Scientist: The target is a DUF1987 domain-containing protein from Sulfurimonas sp.: MKNLNIQSSLDSPKVVLDYEKAFIEIEGKSYPGDTFAFYQPIIEWLKEYFSEDFIKSTTLNLKLQYFNSATAQTLYGIFDILKDSKCKDLKINWYYLKEDETSYEDFEDISDEFPSLDIVPISY

The starting nanobody, numbered sequentially along the chain, is: EVQLVESGGGQVETGGSLRLSCQASGSIDDLQVMAWFRQRPGKEREFVATINIQGDAVTYGSSVKGRFTISRDNAKSTVYLQMNSLKPEDTAVYYCYADGYTPSSWGQGTQVTVSS

Predicted structure:
């Protein structure tokens, strides 16, 4: 399958979906005018990637400095894909600014909803 | 490849203290994050604390904040978890975790038992 890269814009994050390196990153601010349309190709890529029988060690970095409620709903959908995957070594990194209590609380809410996933909160 | 060896677990009374150590061996230059997780009886593994490679950013789980302190000694390639004011709900197997550009590594775990 092919890589999918999206450059950041005013209301949408940078997205890196790298099949060869098994590296996934979503970085920046996320409040696109049509959240479903922006994330649909990303969701389709993730479903295809995580449906394979043999998935190498994969890294997912979430570096969202801000996201709206529509993006939050999409993140829960992404975590559903991760929860159901057969990836044996899945590294999920939640990056948040040290003073961003809201982002840390979002991490806790997601961790409580997906307790089978090992999510690593990393302040910076 | 990085291998992790935990030590310092044991039995302690409520209110007591323990210090866990995790020594990393192999190529540690590729490490970005080290962390402690724990698995309480009958529960999923949960986050306890993280420290970045520089040692200047740390994160704690809400249930341990103020009681536990993560630190590292780069000269010894070792990460520590100082556990104070221990409670029975802290009883768990504690796992060291390392992540970087190489595949992630988990330690074998060390048992901590806090008696009432």
């Amino acid at each position: 399958m092919k890589n999918l890269n999206i450059q950041s814009s005013l209301d949408s994050p940078k997205v890196v979906l790298d099949y060869e390196k098994a590296f996934i990153e979503i970085e920046g601010k996320s409040y696109p005018g049509d959240t479903f349309a922006f994330y649909q190709p990303i969701i389709e890529w993730l479903k295809e990637y995580f449906s394979e029988d043999f998935i190498k060690s994969t890294t997912l970095n979430l570096k969202l400095q801000y996201f709206n409620s529509a993006t939050a709903q999409t993140l829960y959908g992404i975590f559903d894909i991760l929860k159901d995957s057969k990836c044996k070594d899945l590294k999920i990194n939640w990056y948040y600014l040290k003073e961003d209590e809201t982002s840390y609380e979002d991490f806790e809410d997601i961790s409580d909803e997906f307790p089978s996933l090992d999510i690593v909160p990393i302040s910076y | 490849e990085v291998q992790l060896v935990e030590s310092g677990g044991g039995q302690v009374e409520t209110g007591g203290s323990l210090r866990l150590s995790c020594q990393a061996s192999g190529s540690i230059d590729d490490l970005q994050v080290m962390a402690w997780f724990r698995q309480r009886p009958g529960k999923e593994r949960e986050f306890v604390a993280t420290i970045n490679i520089q040692g200047d950013a740390v994160t704690y789980g809400s249930s341990v904040k103020g009681r536990f302190t993560i630190s590292r000694d780069n000269a010894k390639s070792t990460v520590y978890l100082q556990m104070n004011s221990l409670k029975p709900e802290d009883t768990a197997v504690y796992y060291c975790y390392a992540d970087g550009y190489t595949p992630s590594s988990w330690g074998q775990g060390t048992q901590v038992t806090v008696s009432s």

Colleague: All structures and binding outcomes here come from computation, not measurement.

Scientist: Binder V58 in CDR2 grazes target S123, and P103 in CDR3 grazes target S57, D89 and K91. How does V58I/P103V fare against the starting design, our reference?

Colleague: It is predicted to fare far worse. No reliable bound arrangement emerges, so neither substitution can be singled out.

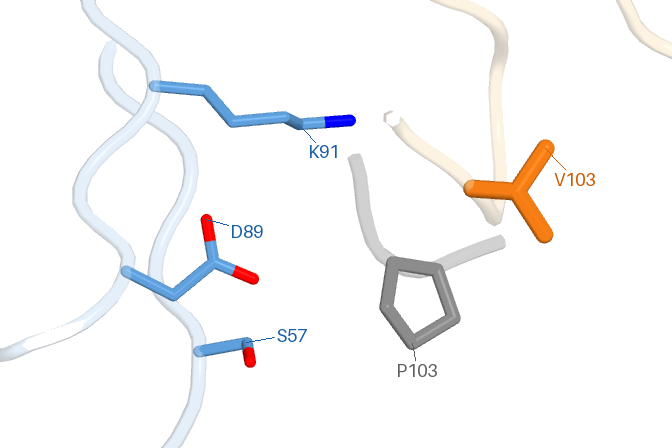
P103V beside target S57, D89 and K91, with the old side chain gray, the new one orange and target residues blue. Throughout, dashed lines are the polar contacts of just the one model drawn; the description keeps to bonds found in a majority of the models.

Scientist: Binder Q54 in CDR2 has no lasting target contact. Is Q54L worth pursuing?

Colleague: Yes, it is predicted to bind better and becomes the reference. Leucine makes no lasting contact either, but binder N52 gains a hydrogen bond to target S123's backbone, and binder A57 settles against S123. The benefit may come indirectly, through the loop's shape.

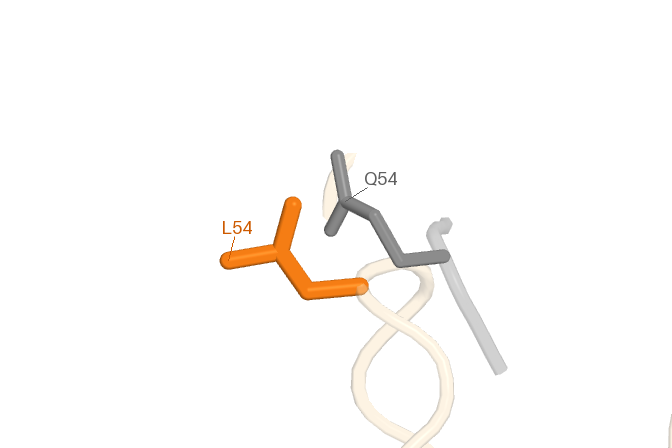
Q54L, with no target residue near enough to draw.

Scientist: Binder T50 in CDR2 hydrogen-bonds to target P121's backbone. Would T50M bind less well?

Colleague: Yes, far less well in the prediction, with no dependable placement. Methionine lacks the hydroxyl and is probably too long for this spot.

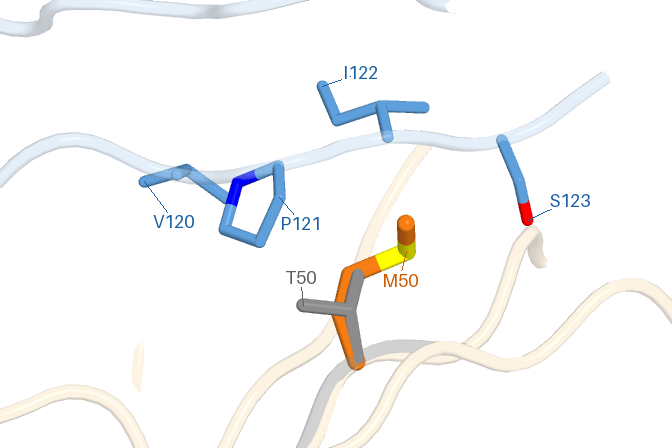
T50M laid onto the earlier pose, with target V120, P121, I122 and S123.

Scientist: Binder G100 in CDR3 hydrogen-bonds through its backbone to target K91. With G100I, do we lose affinity?

Colleague: No, predicted affinity holds, and the reference stays. The backbone bond survives, as it needs no particular side chain, though binder N52 and A57 lose their contacts with target S123.

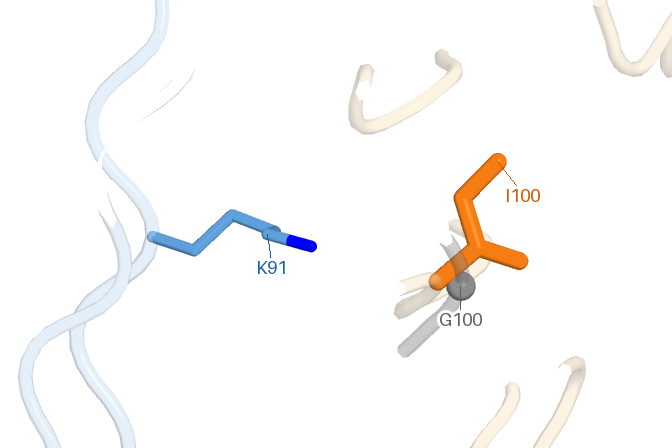
G100I beside target K91.

Scientist: Is the smaller G100A favourable, at that same contact with target K91?

Colleague: It is predicted to be neutral, so glycine stays. The backbone bond again persists, while binder N52 loses its bond to target S123. Neither nonpolar side chain seems to add anything.

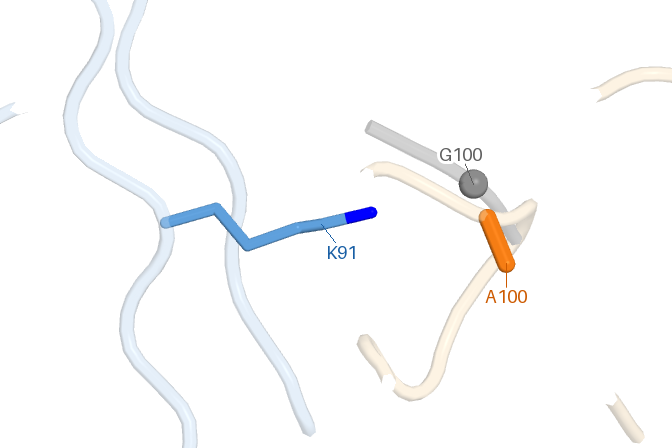
G100A beside target K91.

Scientist: Binder A57 in CDR2 rests against target S123. How does A57S compare?

Colleague: It fares better in the model and becomes the reference. Serine keeps the packing and hydrogen-bonds to both the backbone and side chain of S123. A small hydroxyl apparently suits this polar strand edge, outweighing the loss of binder G100's bond to target K91.

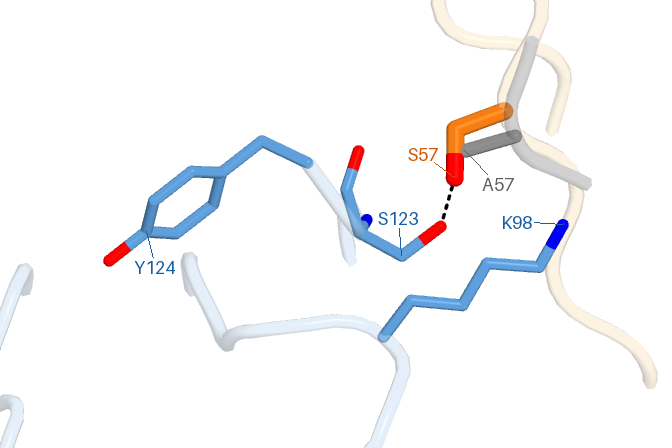
A57S with target K98, S123 and Y124.

Scientist: Binder S104 in CDR3 hydrogen-bonds to target D89 and leans on K91. Is S104R worth pursuing?

Colleague: Not for binding, which is predicted to be unchanged, so serine stays. Arginine forms a salt bridge with target D89, bonds to L90's backbone and still meets K91. The cost of desolvating and ordering its long side chain may cancel those gains.

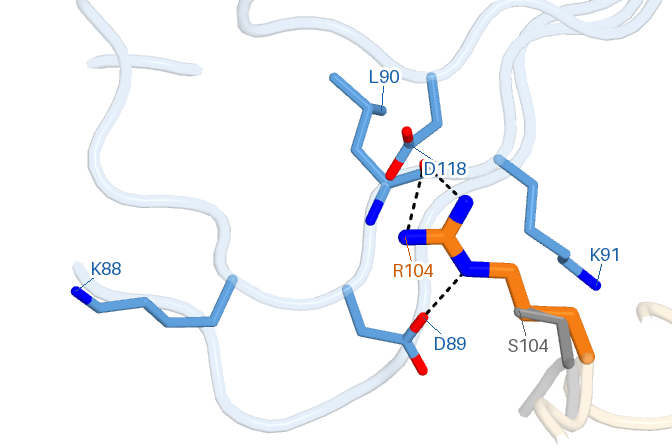
S104R with target D89, L90 and K91.

Scientist: In CDR3, binder Y97 lies against target V120, and G100 now only brushes K91. Would Y97F/G100K bind less well?

Colleague: Yes, the prediction is far worse. Phenylalanine still meets target V120, and lysine makes a backbone bond to K91, but binder N52 loses its hold on target I122 and S123, and binder S57 its packing on S123. Charge repulsion from K91 or the missing tyrosine hydroxyl could be responsible; this pair cannot separate them.

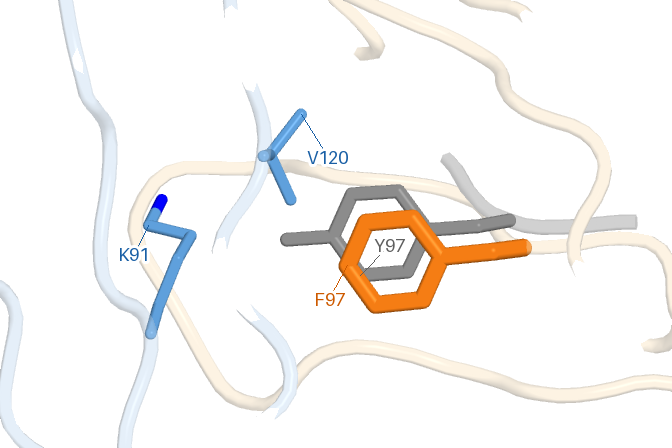
Y97F with target K91 and V120.

Scientist: Binder S57 packs against target S123 and hydrogen-bonds to it. Does S57D cost affinity?

Colleague: No, computed affinity is about the same, and we keep serine. Aspartate gives up the hydrogen bonds but forms a salt bridge with target K98 and lies against S123 and Y124, apparently an even trade.

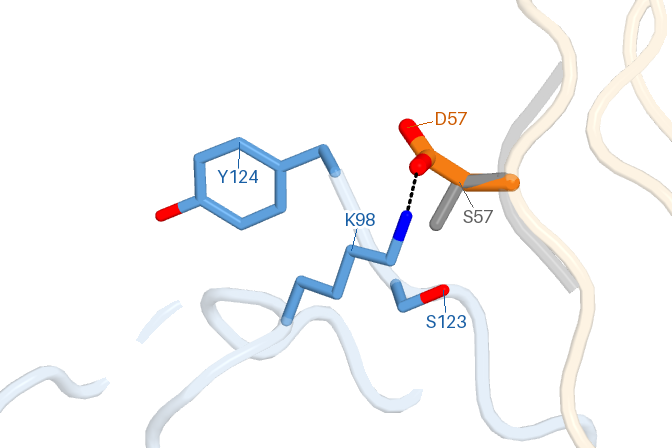
S57D with target K98, S123 and Y124.

Scientist: Binder V58 now has a backbone bond to target S123, and T102 in CDR3 skims target S57 and K91. Is V58T/T102L favourable?

Colleague: No, it is predicted to be unfavourable. Threonine only grazes target S123, and leucine only K91. Binder S105 gains a bond to K91, but binder N52 and S57 lose contacts along target I122 and S123. That looser CDR2 grip may explain the decline, whichever substitution causes it.

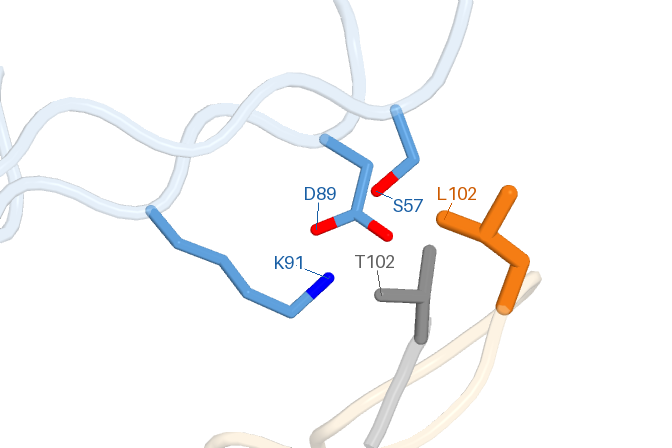
T102L with target S57, D89 and K91.

Scientist: Binder G55 in CDR2 has no persistent contact, and P103 brushes target S57 and D89. How does G55N/P103S fare?

Colleague: Better, by prediction, and it becomes the reference. Asparagine only skims target S123 and Y124, and serine K91. Elsewhere, binder Q32 gains a hydrogen bond to target Y95 and binder T50 packs against target P121, while binder S104 loses its bond to target D89. The loops may be settling differently, but neither substitution can take sole credit.

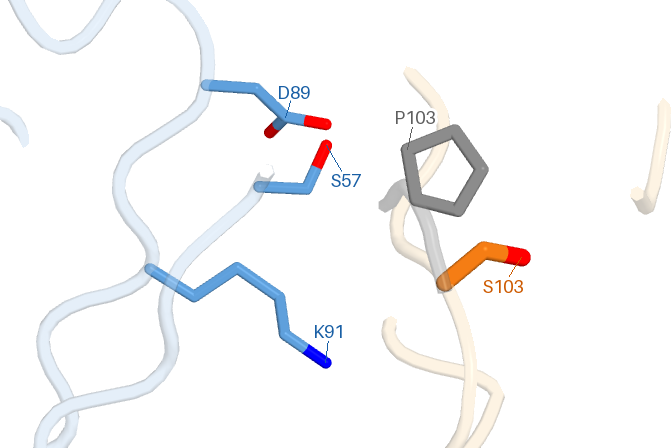
P103S with target S57, D89 and K91.

Scientist: Binder S57 still hydrogen-bonds to target S123 and rests on it. Is S57K worth pursuing?

Colleague: No, it is predicted to bind worse. Lysine lies against target S123 and Y124 without the hydrogen bond. Its positive charge may also be unwelcome near target K98, which aspartate could pair with.

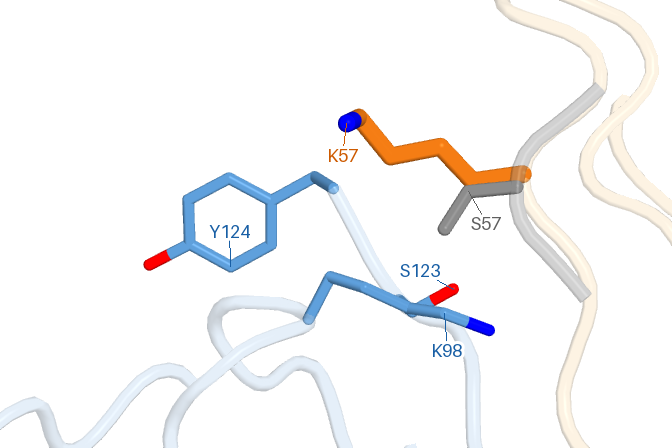
S57K with target K98, S123 and Y124.

Scientist: Alongside that S57 contact, binder Y101 in CDR3 has a backbone bond to target K91. Would S57K/Y101E bind less well than the reference?

Colleague: Yes, far less well as modelled, with no credible docking. The drop exceeds that for S57K alone, suggesting Y101E adds harm in this setting.

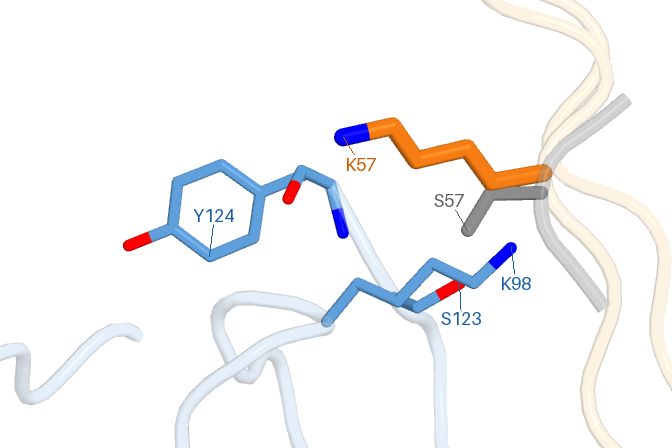
S57K, from the double mutant, with target K98, S123 and Y124.

Scientist: Binder V33 in CDR1 sits against target I122, and Y101 has its bond to target K91. Do we lose affinity with V33A/Y101N?

Colleague: No, predicted affinity is kept, and the reference stands. Alanine still reaches target I122, while asparagine only grazes K91. Binder Q32 loses its bond to target Y95, but binder D99, G100 and S104 gain bonds to target N93, K91 and D89 respectively, which may compensate.

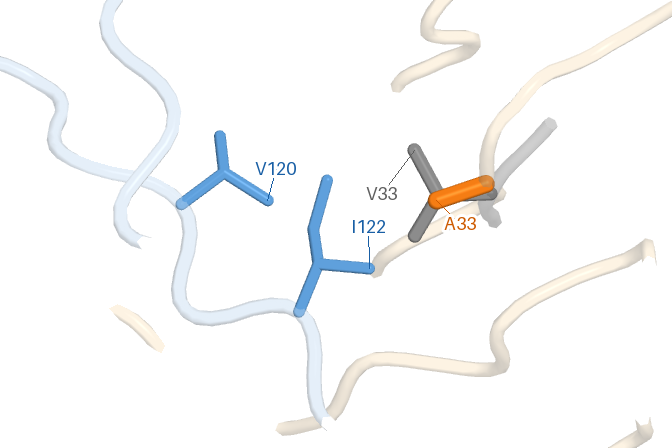
V33A with target V120 and I122.

Scientist: Binder T50 now both packs against target P121 and bonds to its backbone. Is T50Y favourable?

Colleague: No, it is predicted to be strongly unfavourable, and no convincing complex forms. Tyrosine has a hydroxyl, but at the end of a bulky ring. As with methionine, the likely problem is too little room.

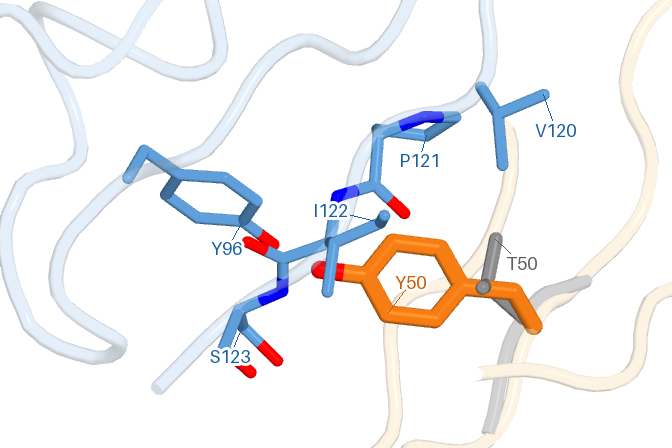
T50Y laid onto the earlier pose, with target Y96, P121, I122 and S123.

Scientist: Binder D99 in CDR3 packs and forms a salt bridge with target K91, which Y101's backbone also contacts. How does D99S/Y101E fare?

Colleague: About equally in the prediction, so the reference stays. Both new residues merely brush K91, and binder Q32 loses its bond to target Y95. The contacts don't explain this tolerance, but the salt bridge looks dispensable here, and Y101E is not harmful in every setting.

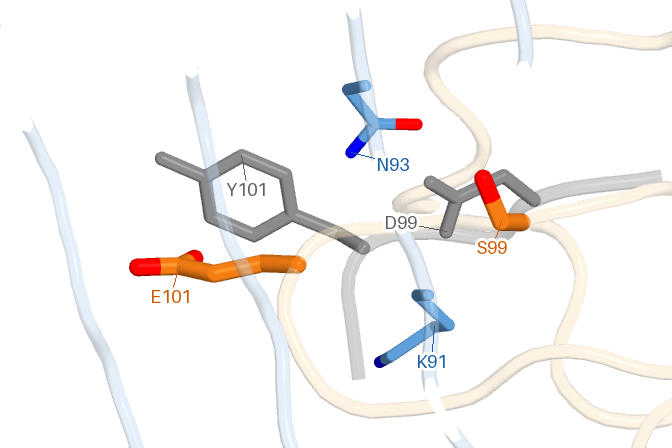
D99S/Y101E with target K91 and N93.

Scientist: Binder V33 meets target I122, and T102 grazes target K91. Is V33L/T102P worth pursuing?

Colleague: No, predicted binding is worse. Leucine reaches target V120 as well as I122. The backbones of binder P102 and G100 bond to target K91, and binder S104 to target D89. However, binder T50 loses its packing on target P121, and binder Y101 its bond to K91. The substitutions may shift the fit, though neither is isolated.

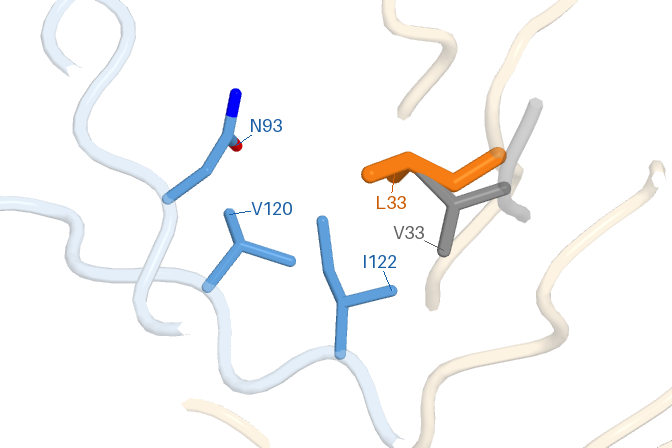
V33L with target N93, V120 and I122.

Scientist: Which design comes out best overall?

Colleague: The one carrying Q54L/G55N/A57S/P103S, with a confidently modelled interface and far better predicted binding than the start: EVQLVESGGGQVETGGSLRLSCQASGSIDDLQVMAWFRQRPGKEREFVATINILNDSVTYGSSVKGRFTISRDNAKSTVYLQMNSLKPEDTAVYYCYADGYTSSSWGQGTQVTVSS

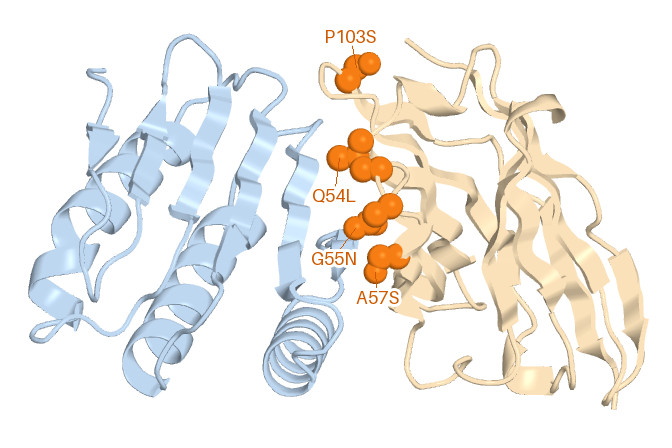
The final complex, with the target pale blue, the binder pale orange and side chains that differ from the start as orange spheres.

Scientist: What does this target want from a binder?

Colleague: The predictions favor a close fit along target D118 to S123. Binder F37, F47, Y97 and V33 supply nonpolar packing across target V120, P121 and I122, while binder R45 and W106 meet target D118. Binder T59, Y60 and S62 hydrogen-bond to target Y96, Y104 and E108 respectively. Most of these positions are never varied, so their importance is inferred from contacts.

In CDR2, the predictions favor small, polar threonine at binder 50 and serine at 57, with aspartate an equal alternative there, and N52 bonding to target S123. Leucine at 54 and the N55/S103 pair seem to help indirectly. CDR3 tolerates several changes around target D89 and K91, but extra contacts there promise no gain. Avoid bulk at binder 50 and lysine at 57, and be wary of changing V58, since both mutants that alter it, each with a second substitution, lose predicted binding.